# Fitting a minibinder to an HTH domain protein

The surface we are looking at belonged to an HTH domain protein. The binder covered a stretch of helices and loops, where hydrophobic side chains lay among charged groups and exposed backbone.

The target sequence: MRTVRDESGRRYLLVKRSSDSSLVRDPRTGEERYVENDRLDAADGESPLETSARRISSPVRRILTAVPNERALGLLVEFYDRGPLPARSLVSAYDLCESDLHGLLAEFRAAGLIEERTVAGERGYGLTGTAQDGLASLVGDAEQ

The starting minibinder, 87 residues long: SEEEAMREAKQLGEGIMGFVNGNLKKVEKEKDPERKKELKESAKVRIRLLINLLRNERKAVSDEYQGVKEFYQKVIEILKKIKKSLN

Predicted structure:
């Protein structure tokens, strides 16, 4: 479980789970604090009516199915690491032909992983909340 | 509790194995060599991501629940072998 919610619905990254409390990180500020386990719920879209069955979360599954290769994954991770990016910078900065880039962006948008943003006065893209949640679960150490 | 953590780990492991097996089936059924190569690449990327997911879940498990950590590690090792077989 990578993302959790407190009783107010605020989302956190689960850093470490202990027996009575868990260390969580606010994804917007990076601040870490311990929260009692009984005040945390899963944030992966688990239904109360289906609590007996646990599956790959919907955000993670969307990323897995939308990523056809390492290059596509790299583009999503760039949005995760750098935040919203202007469309112009994507064409010029990454070694992708224009048709491949547009195809990936269309697929990511259709999968609900990116959305249009204004970046420094230019049209650009950024991760949706869904993609942010899923990538938080998938981003880890550089281990194989 | 450790029992709850183990139940959650097993459910996730089953979901991951089901997803991976579905990808392997698509590779096996594909007859076009170029398309089959593309499906293998996709499967390998997805398996690498799932290994990272499992590593993160394993880290989040209490140090007191070593059985649960070992279960996650076993699934990781299975996925590594599957990924290697796609080369």
């Amino acid at each position: 479980m990578r993302t959790v919610r407190d009783e107010s619905g605020r989302r956190y990254l689960l850093v470490k789970r202990s027996s009575d409390s868990s260390l969580v990180r606010d994804p917007r500020t990076g601040e870490e604090r311990y929260v009692e386990n009984d005040r945390l719920d899963a944030a992966d879209g688990e239904s109360p009516l289906e609590t007996s069955a646990r599956r790959i979360s919907s955000p993670v599954r969307r990323i897995l199915t939308a990523v056809p290769n390492e290059r596509a994954l790299g583009l999503l991770v760039e949005f995760y690491d750098r935040g919203p990016l202007p469309a112009r910078s994507l064409v010029s900065a990454y070694d992708l032909c224009e048709s491949d880039l547009h195809g990936l962006l269309a697929e990511f948008r259709a999968a609900g992983l990116i959305e249009e943003r204004t970046v420094a006065g230019e049209r650009g893209y950024g991760l949706t909340g869904t993609a942010q949640d899923g990538l938080a679960s998938l981003v880890g150490d550089a281990e194989q | 509790s450790e029992e709850e953590a183990m139940r959650e780990a097993k459910q996730l492991g089953e979901g991951i194995m089901g997803f991976v097996n579905g990808n392997l089936k698509k590779v096996e059924k594909e007859k076009d060599p170029e398309r089959k190569k593309e499906l293998k690449e996709s499967a390998k990327v997805r398996i690498r991501l799932l290994i990272n997911l499992l590593r993160n879940e394993r880290k989040a498990v209490s140090d007191e629940y070593q059985g649960v950590k070992e279960f996650y590690q076993k699934v990781i090792e299975i996925l590594k072998k599957i990924k290697k077989s796609l080369n």

At the outset, binder helix 1 rested against target Ile56 and Leu64. Helix 2 covered target Leu64, Leu73 and Leu138, with polar contacts on either side.

Every structure and outcome here came from computation, and none from experiment. Each mutant was built from the best design so far and compared with it.

## p.Ser42Lys

We began in binder helix 2, where p.Ser42Lys gave a much poorer predicted binder. Serine had touched target Pro68 and hydrogen-bonded to its backbone. The mutant could not be placed reliably, perhaps because lysine was too long for so close an approach.

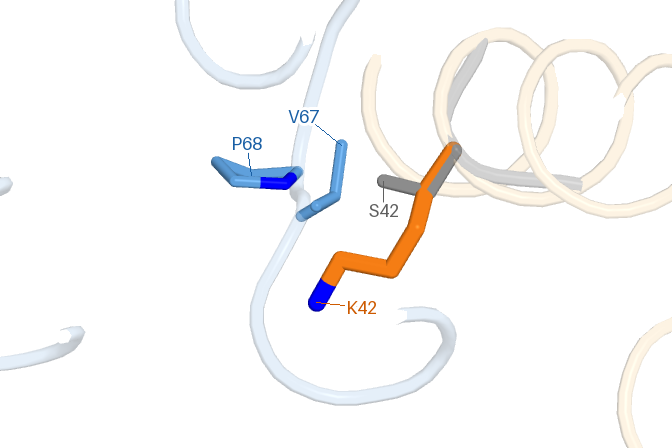
Here p.Ser42Lys is overlaid on the earlier pose near target Val67 and Pro68, with the old side chain gray, the new one orange and target residues blue. Throughout, dashed lines are the polar contacts of just the one model drawn; the discussion ignores those that don't recur across predictions.

## p.Asp63Tyr

The loop mutation p.Asp63Tyr ranked far lower, and its position on the target was uncertain. Aspartate had made no lasting contact, so the contacts offered no explanation.

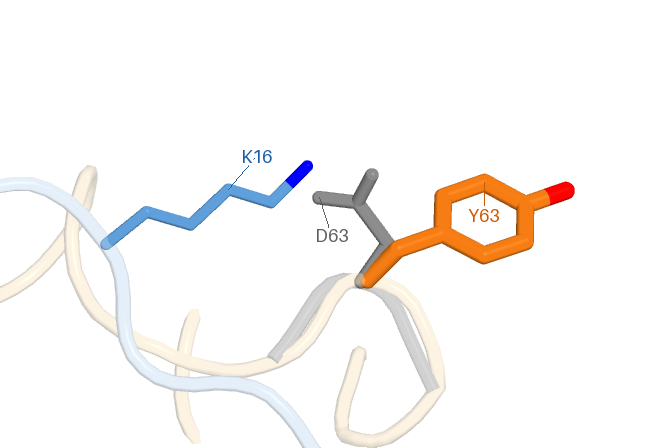
The mutation p.Asp63Tyr is overlaid on the earlier pose near target Lys16.

## p.Lys26Glu

With p.Lys26Glu in helix 1, predicted binding was improved, and the mutation was kept. Neither residue steadily touched the target, although binder Leu12 gained contact with target Arg54. The charge reversal presumably acted indirectly.

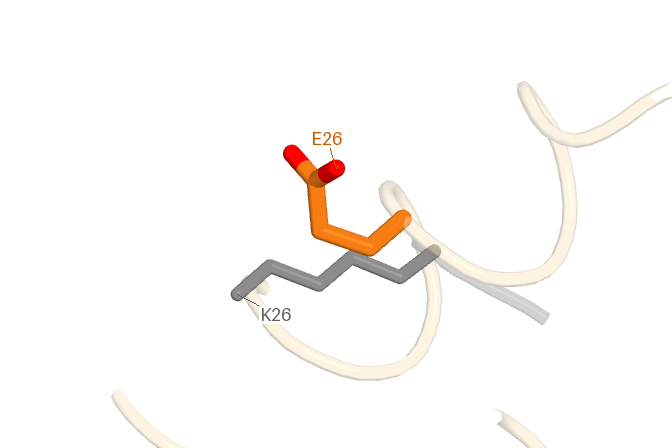
At p.Lys26Glu, no target residue is near enough to draw.

## p.Arg7Tyr and p.Val45His

Pairing p.Arg7Tyr in helix 1 with p.Val45His in helix 2 was far inferior by the score. Binder Arg7 had no steady partner, whereas Val45 had nestled against target Asn69, Glu70 and Leu73. No dependable arrangement emerged. The larger, more polar histidine may have fitted badly, but neither mutation was tried alone.

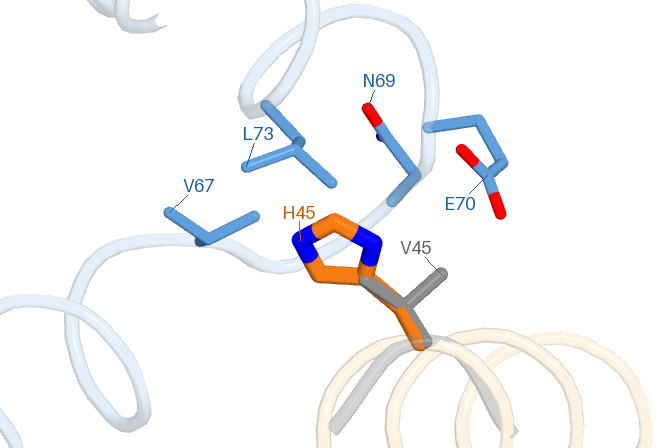
The mutation p.Val45His is overlaid on the earlier pose among target Val67, Asn69, Glu70 and Leu73.

## p.Gln11Tyr

Predicted affinity was lower with p.Gln11Tyr in helix 1. Glutamine had only brushed the target, while tyrosine lay against target Arg55 and made a backbone hydrogen bond to it. Binder Glu14 also gained a salt bridge to that arginine. However, the binder shifted and its Glu8 and Leu12 left target Arg54, which may have outweighed the gains.

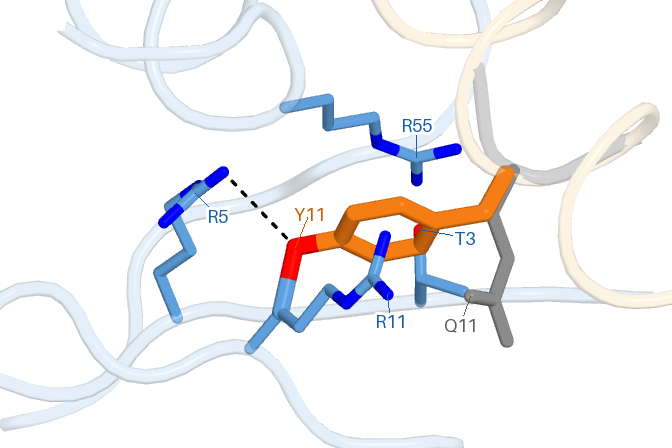
In the new pose, p.Gln11Tyr appears with target Thr3, Arg5, Arg11 and Arg55.

## p.Gly18Ala

The helix 1 mutant p.Gly18Ala ranked higher and became the best design so far. Where glycine had no steady contact, alanine grazed target Leu49 and Ala53. Binder Gln11 gained packing and a hydrogen bond with target Arg55, while binder Glu8 and Leu12 left target Arg54. The methyl group may have steadied the helix and begun to fill a gap.

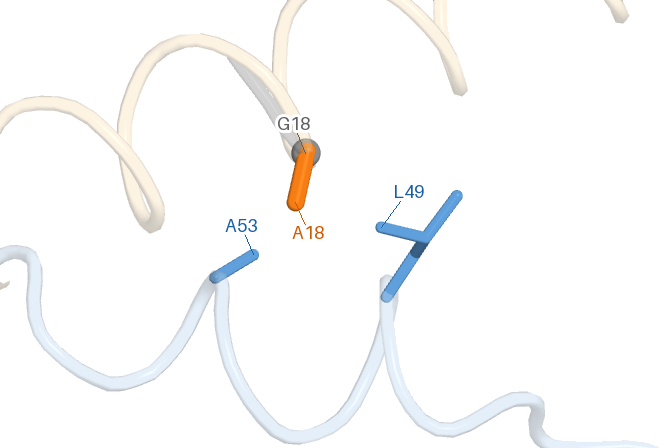
In the new pose, p.Gly18Ala appears with target Leu49 and Ala53.

## p.Leu50Val

In helix 2, p.Leu50Val reduced predicted binding. Both side chains reached target Leu64, but the shorter valine, which also suits helices less, may have fitted more loosely. Polar contacts were gained elsewhere, while binder Gln11 lost its bond to target Arg55.

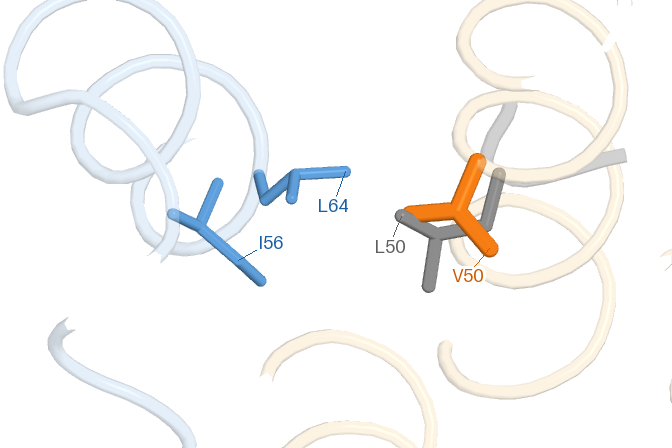
Target Ile56 and Leu64 are drawn beside p.Leu50Val.

## p.Ile16Leu

Exchanging isomers in helix 1, p.Ile16Leu, made a far poorer predicted binder. Isoleucine had leaned on target Ile56, and with leucine no convincing complex formed. Side-chain shape apparently mattered beyond hydrophobicity.

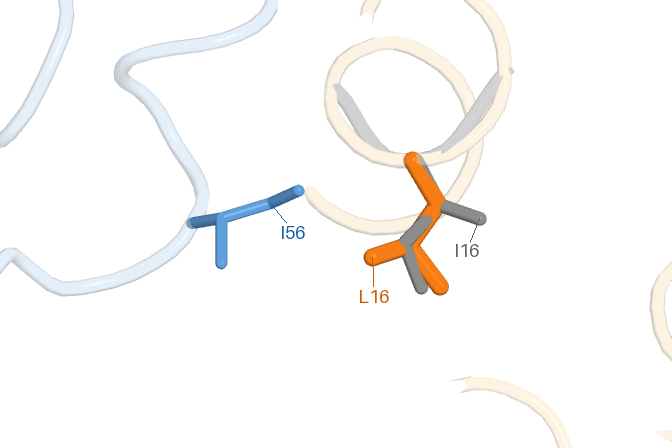
The mutation p.Ile16Leu is overlaid on the earlier pose beside target Ile56.

## p.Arg48Lys

The helix 2 mutant p.Arg48Lys was inferior by the score. Lysine preserved the salt bridge to target Glu70, so no lost contact explained the result. Arginine's broad guanidinium group may have paired better with the carboxylate.

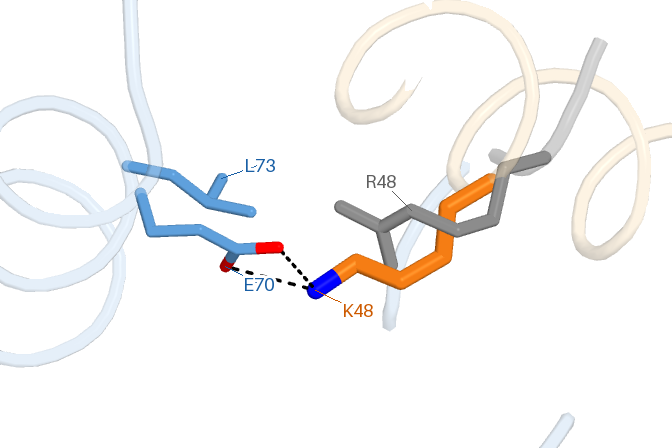
Target Glu70 and Leu73 are drawn beside p.Arg48Lys.

## p.Gly15Asn

Predicted binding was sharply reduced by p.Gly15Asn in helix 1. Glycine had skimmed target Ser52, Ala53 and Ile56. Asparagine skimmed target Arg55 and Ile56, and binder Gln11 lost its hold on that arginine. There was probably little room for the added side chain.

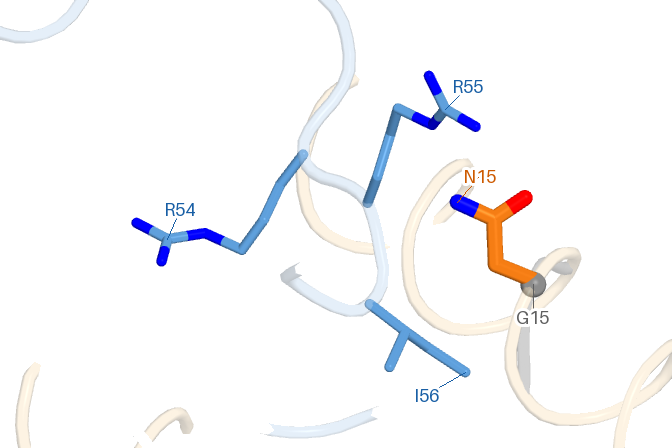
In the new pose, p.Gly15Asn appears with target Arg54, Arg55 and Ile56.

## p.Glu41Lys

A charge reversal in helix 2, p.Glu41Lys, ranked much lower. A faint contact with target Pro68 vanished, and binder Glu14 replaced Gln11 as the polar partner of target Arg55. These small changes did not readily account for so large a drop.

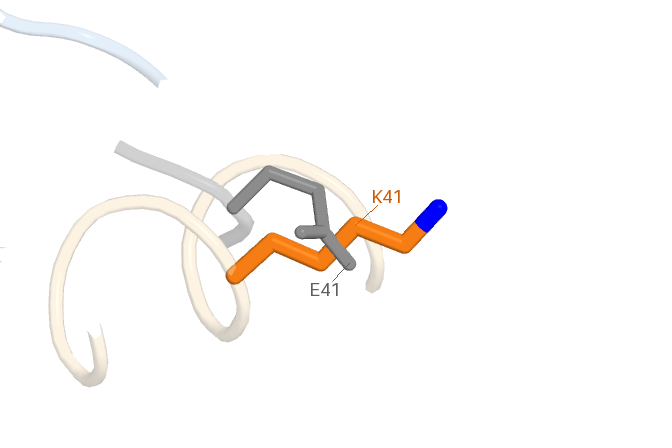
The mutation p.Glu41Lys is shown with no target residue in drawing range.

## p.Arg46Trp

With p.Arg46Trp in helix 2, predicted affinity was far lower. Arginine had pressed against target Leu64 and hydrogen-bonded to the backbone of target Leu64 and Thr65. The mutant had no trustworthy placement, and its rigid indole probably could not reproduce those bonds.

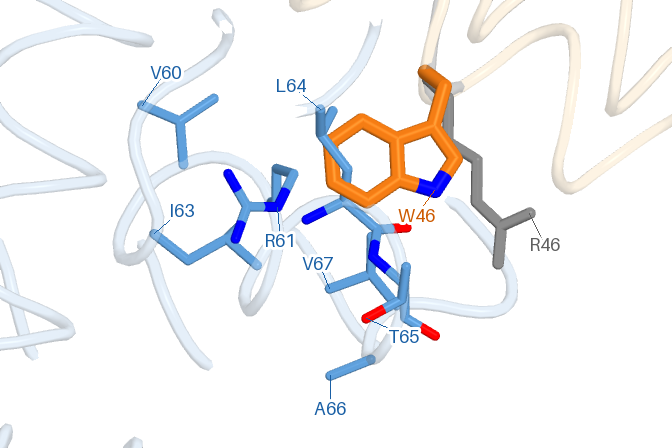
The mutation p.Arg46Trp is overlaid on the earlier pose near target residues including Leu64, Thr65 and Val67.

## p.Arg48Ala

Back at binder position 48, p.Arg48Ala was greatly inferior by the score. The salt bridge to target Glu70 disappeared, as did the bond from binder Gln11 to target Arg55. Set beside the milder loss with lysine, this suggested that both the charge and the shape of arginine counted.

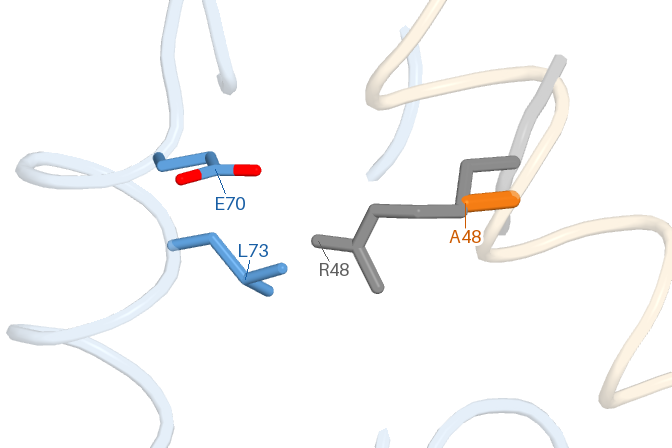
Target Glu70 and Leu73 are drawn beside p.Arg48Ala.

## p.Asn56Tyr

Further along helix 2, p.Asn56Tyr gave a much poorer predicted binder. Tyrosine lay against target Ser137 but gave up asparagine's hydrogen bond to its backbone. Binder Arg46 and Gln11 also lost bonds to target Thr65 and Arg55, respectively. New salt bridges elsewhere apparently could not compensate.

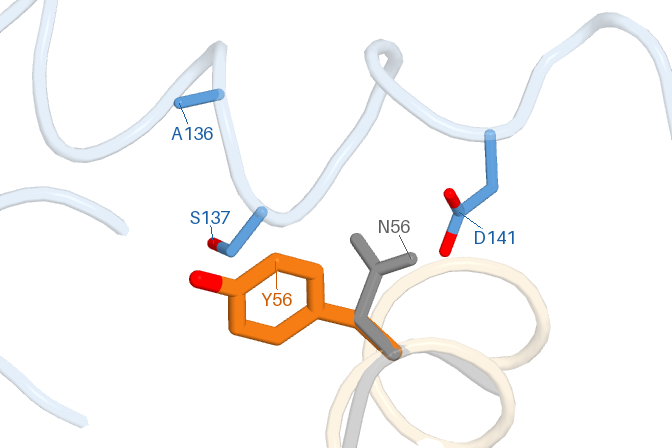
The mutation p.Asn56Tyr appears with target Ala136, Ser137 and Asp141.

## p.Leu53Tyr and p.Lys59Ser

Together, p.Leu53Tyr and p.Lys59Ser in helix 2 ranked lower. Tyrosine kept leucine's contacts with target Ser137 and Leu138 and added target Val60, while serine, like lysine, scarcely reached the target's tail. The contacts did not explain the loss, and neither mutation could be singled out.

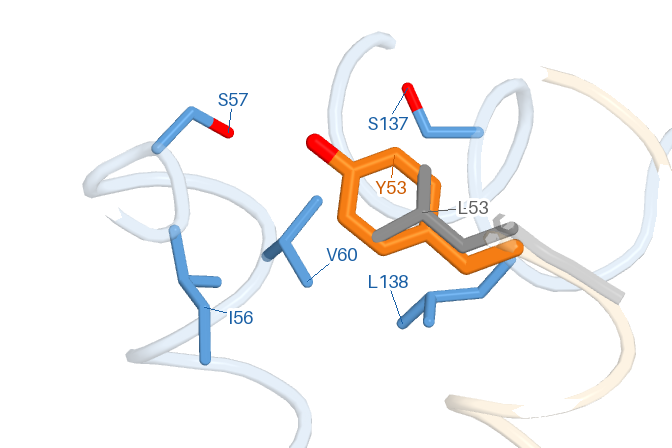
The mutation p.Leu53Tyr appears with target residues including Val60, Ser137 and Leu138.

## p.Gly22Leu

Predicted affinity was higher with p.Gly22Leu in helix 1, and it was carried forward. Glycine had no steady partner, but leucine settled against target Leu49 and Glu50. Binder Ala18 now met target Ser52, and binder Lys25 met target Leu49. The gain probably came from burying more nonpolar surface.

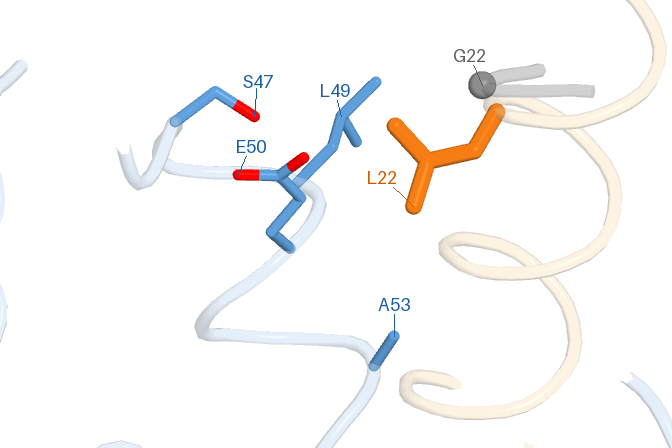
Target Ser47, Leu49, Glu50 and Ala53 are drawn around p.Gly22Leu.

## p.Asn21Gln and p.Lys74Ser

Combining p.Asn21Gln in helix 1 with p.Lys74Ser in helix 3 was superior by the score, and both were kept. The longer glutamine rested on target Leu49, which asparagine had only grazed, and binder Leu12 gained contact with target Ile56. Binder position 74 had no steady contact before or after. Glutamine offered the more visible explanation, but the credit could not be divided.

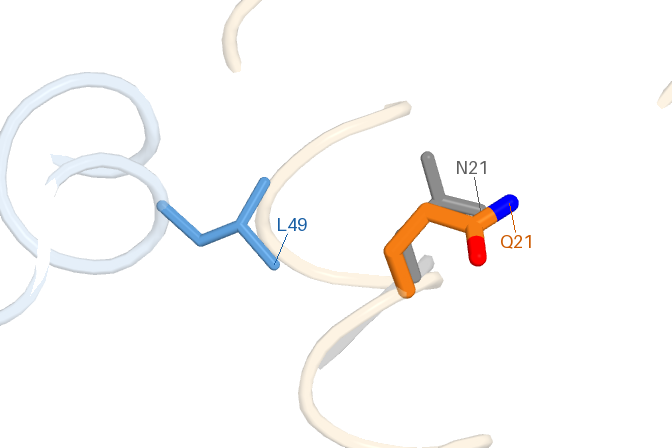
The mutation p.Asn21Gln appears beside target Leu49.

## p.Arg46Gln

In helix 2, p.Arg46Gln reduced predicted binding. Glutamine retained the packing and backbone bond at target Leu64 but lost the bond to target Thr65, and binder Ser42 lost its bond to target Pro68. Partly preserving arginine's role may explain why it cost less than tryptophan.

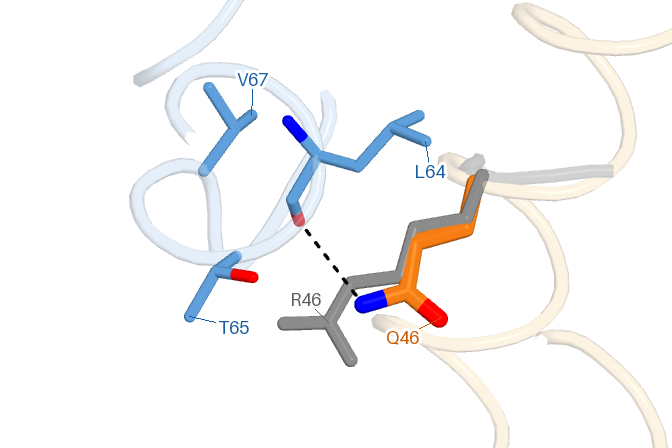
Target Leu64, Thr65 and Val67 are drawn beside p.Arg46Gln.

## The design with p.Gly18Ala, p.Asn21Gln, p.Gly22Leu, p.Lys26Glu and p.Lys74Ser

The best design overall carried these five mutations. It ranked far higher than the start, and its interface was predicted with confidence.

Its sequence: SEEEAMREAKQLGEGIMAFVQLNLKEVEKEKDPERKKELKESAKVRIRLLINLLRNERKAVSDEYQGVKEFYQSVIEILKKIKKSLN

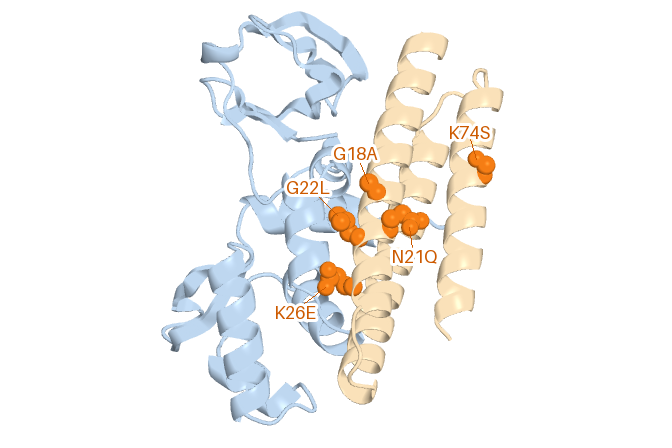
The whole final complex shows the target in pale blue, the binder in pale orange and the changed side chains as orange spheres.

So what did this target want from a binder? On helix 1, the predictions favored hydrophobic Leu12, Ile16 and Phe19 around target Ile56, with glycine at position 15. They also favored extending coverage over target Leu49, with a small alanine at binder position 18, leucine at 22 and, less certainly, glutamine at 21.

On helix 2, the favored design held binder Leu49, Leu50 and Leu53 against the hydrophobic patch around target Leu64 and Leu138, with a compact valine at 45. Polar side chains completed the fit: binder Ser42, Arg46, Asn52 and Asn56 hydrogen-bonded to target backbone, and binder Arg48 paired with target Glu70.

The predictions argued against bulky replacements at binder positions 42, 46 and 56, against shortening either arginine, and against reversing the charge at 41. Even conservative swaps at 16 and 50 were disfavored. The pattern they favored was to preserve the established contacts and add packing where helix 1 still had room.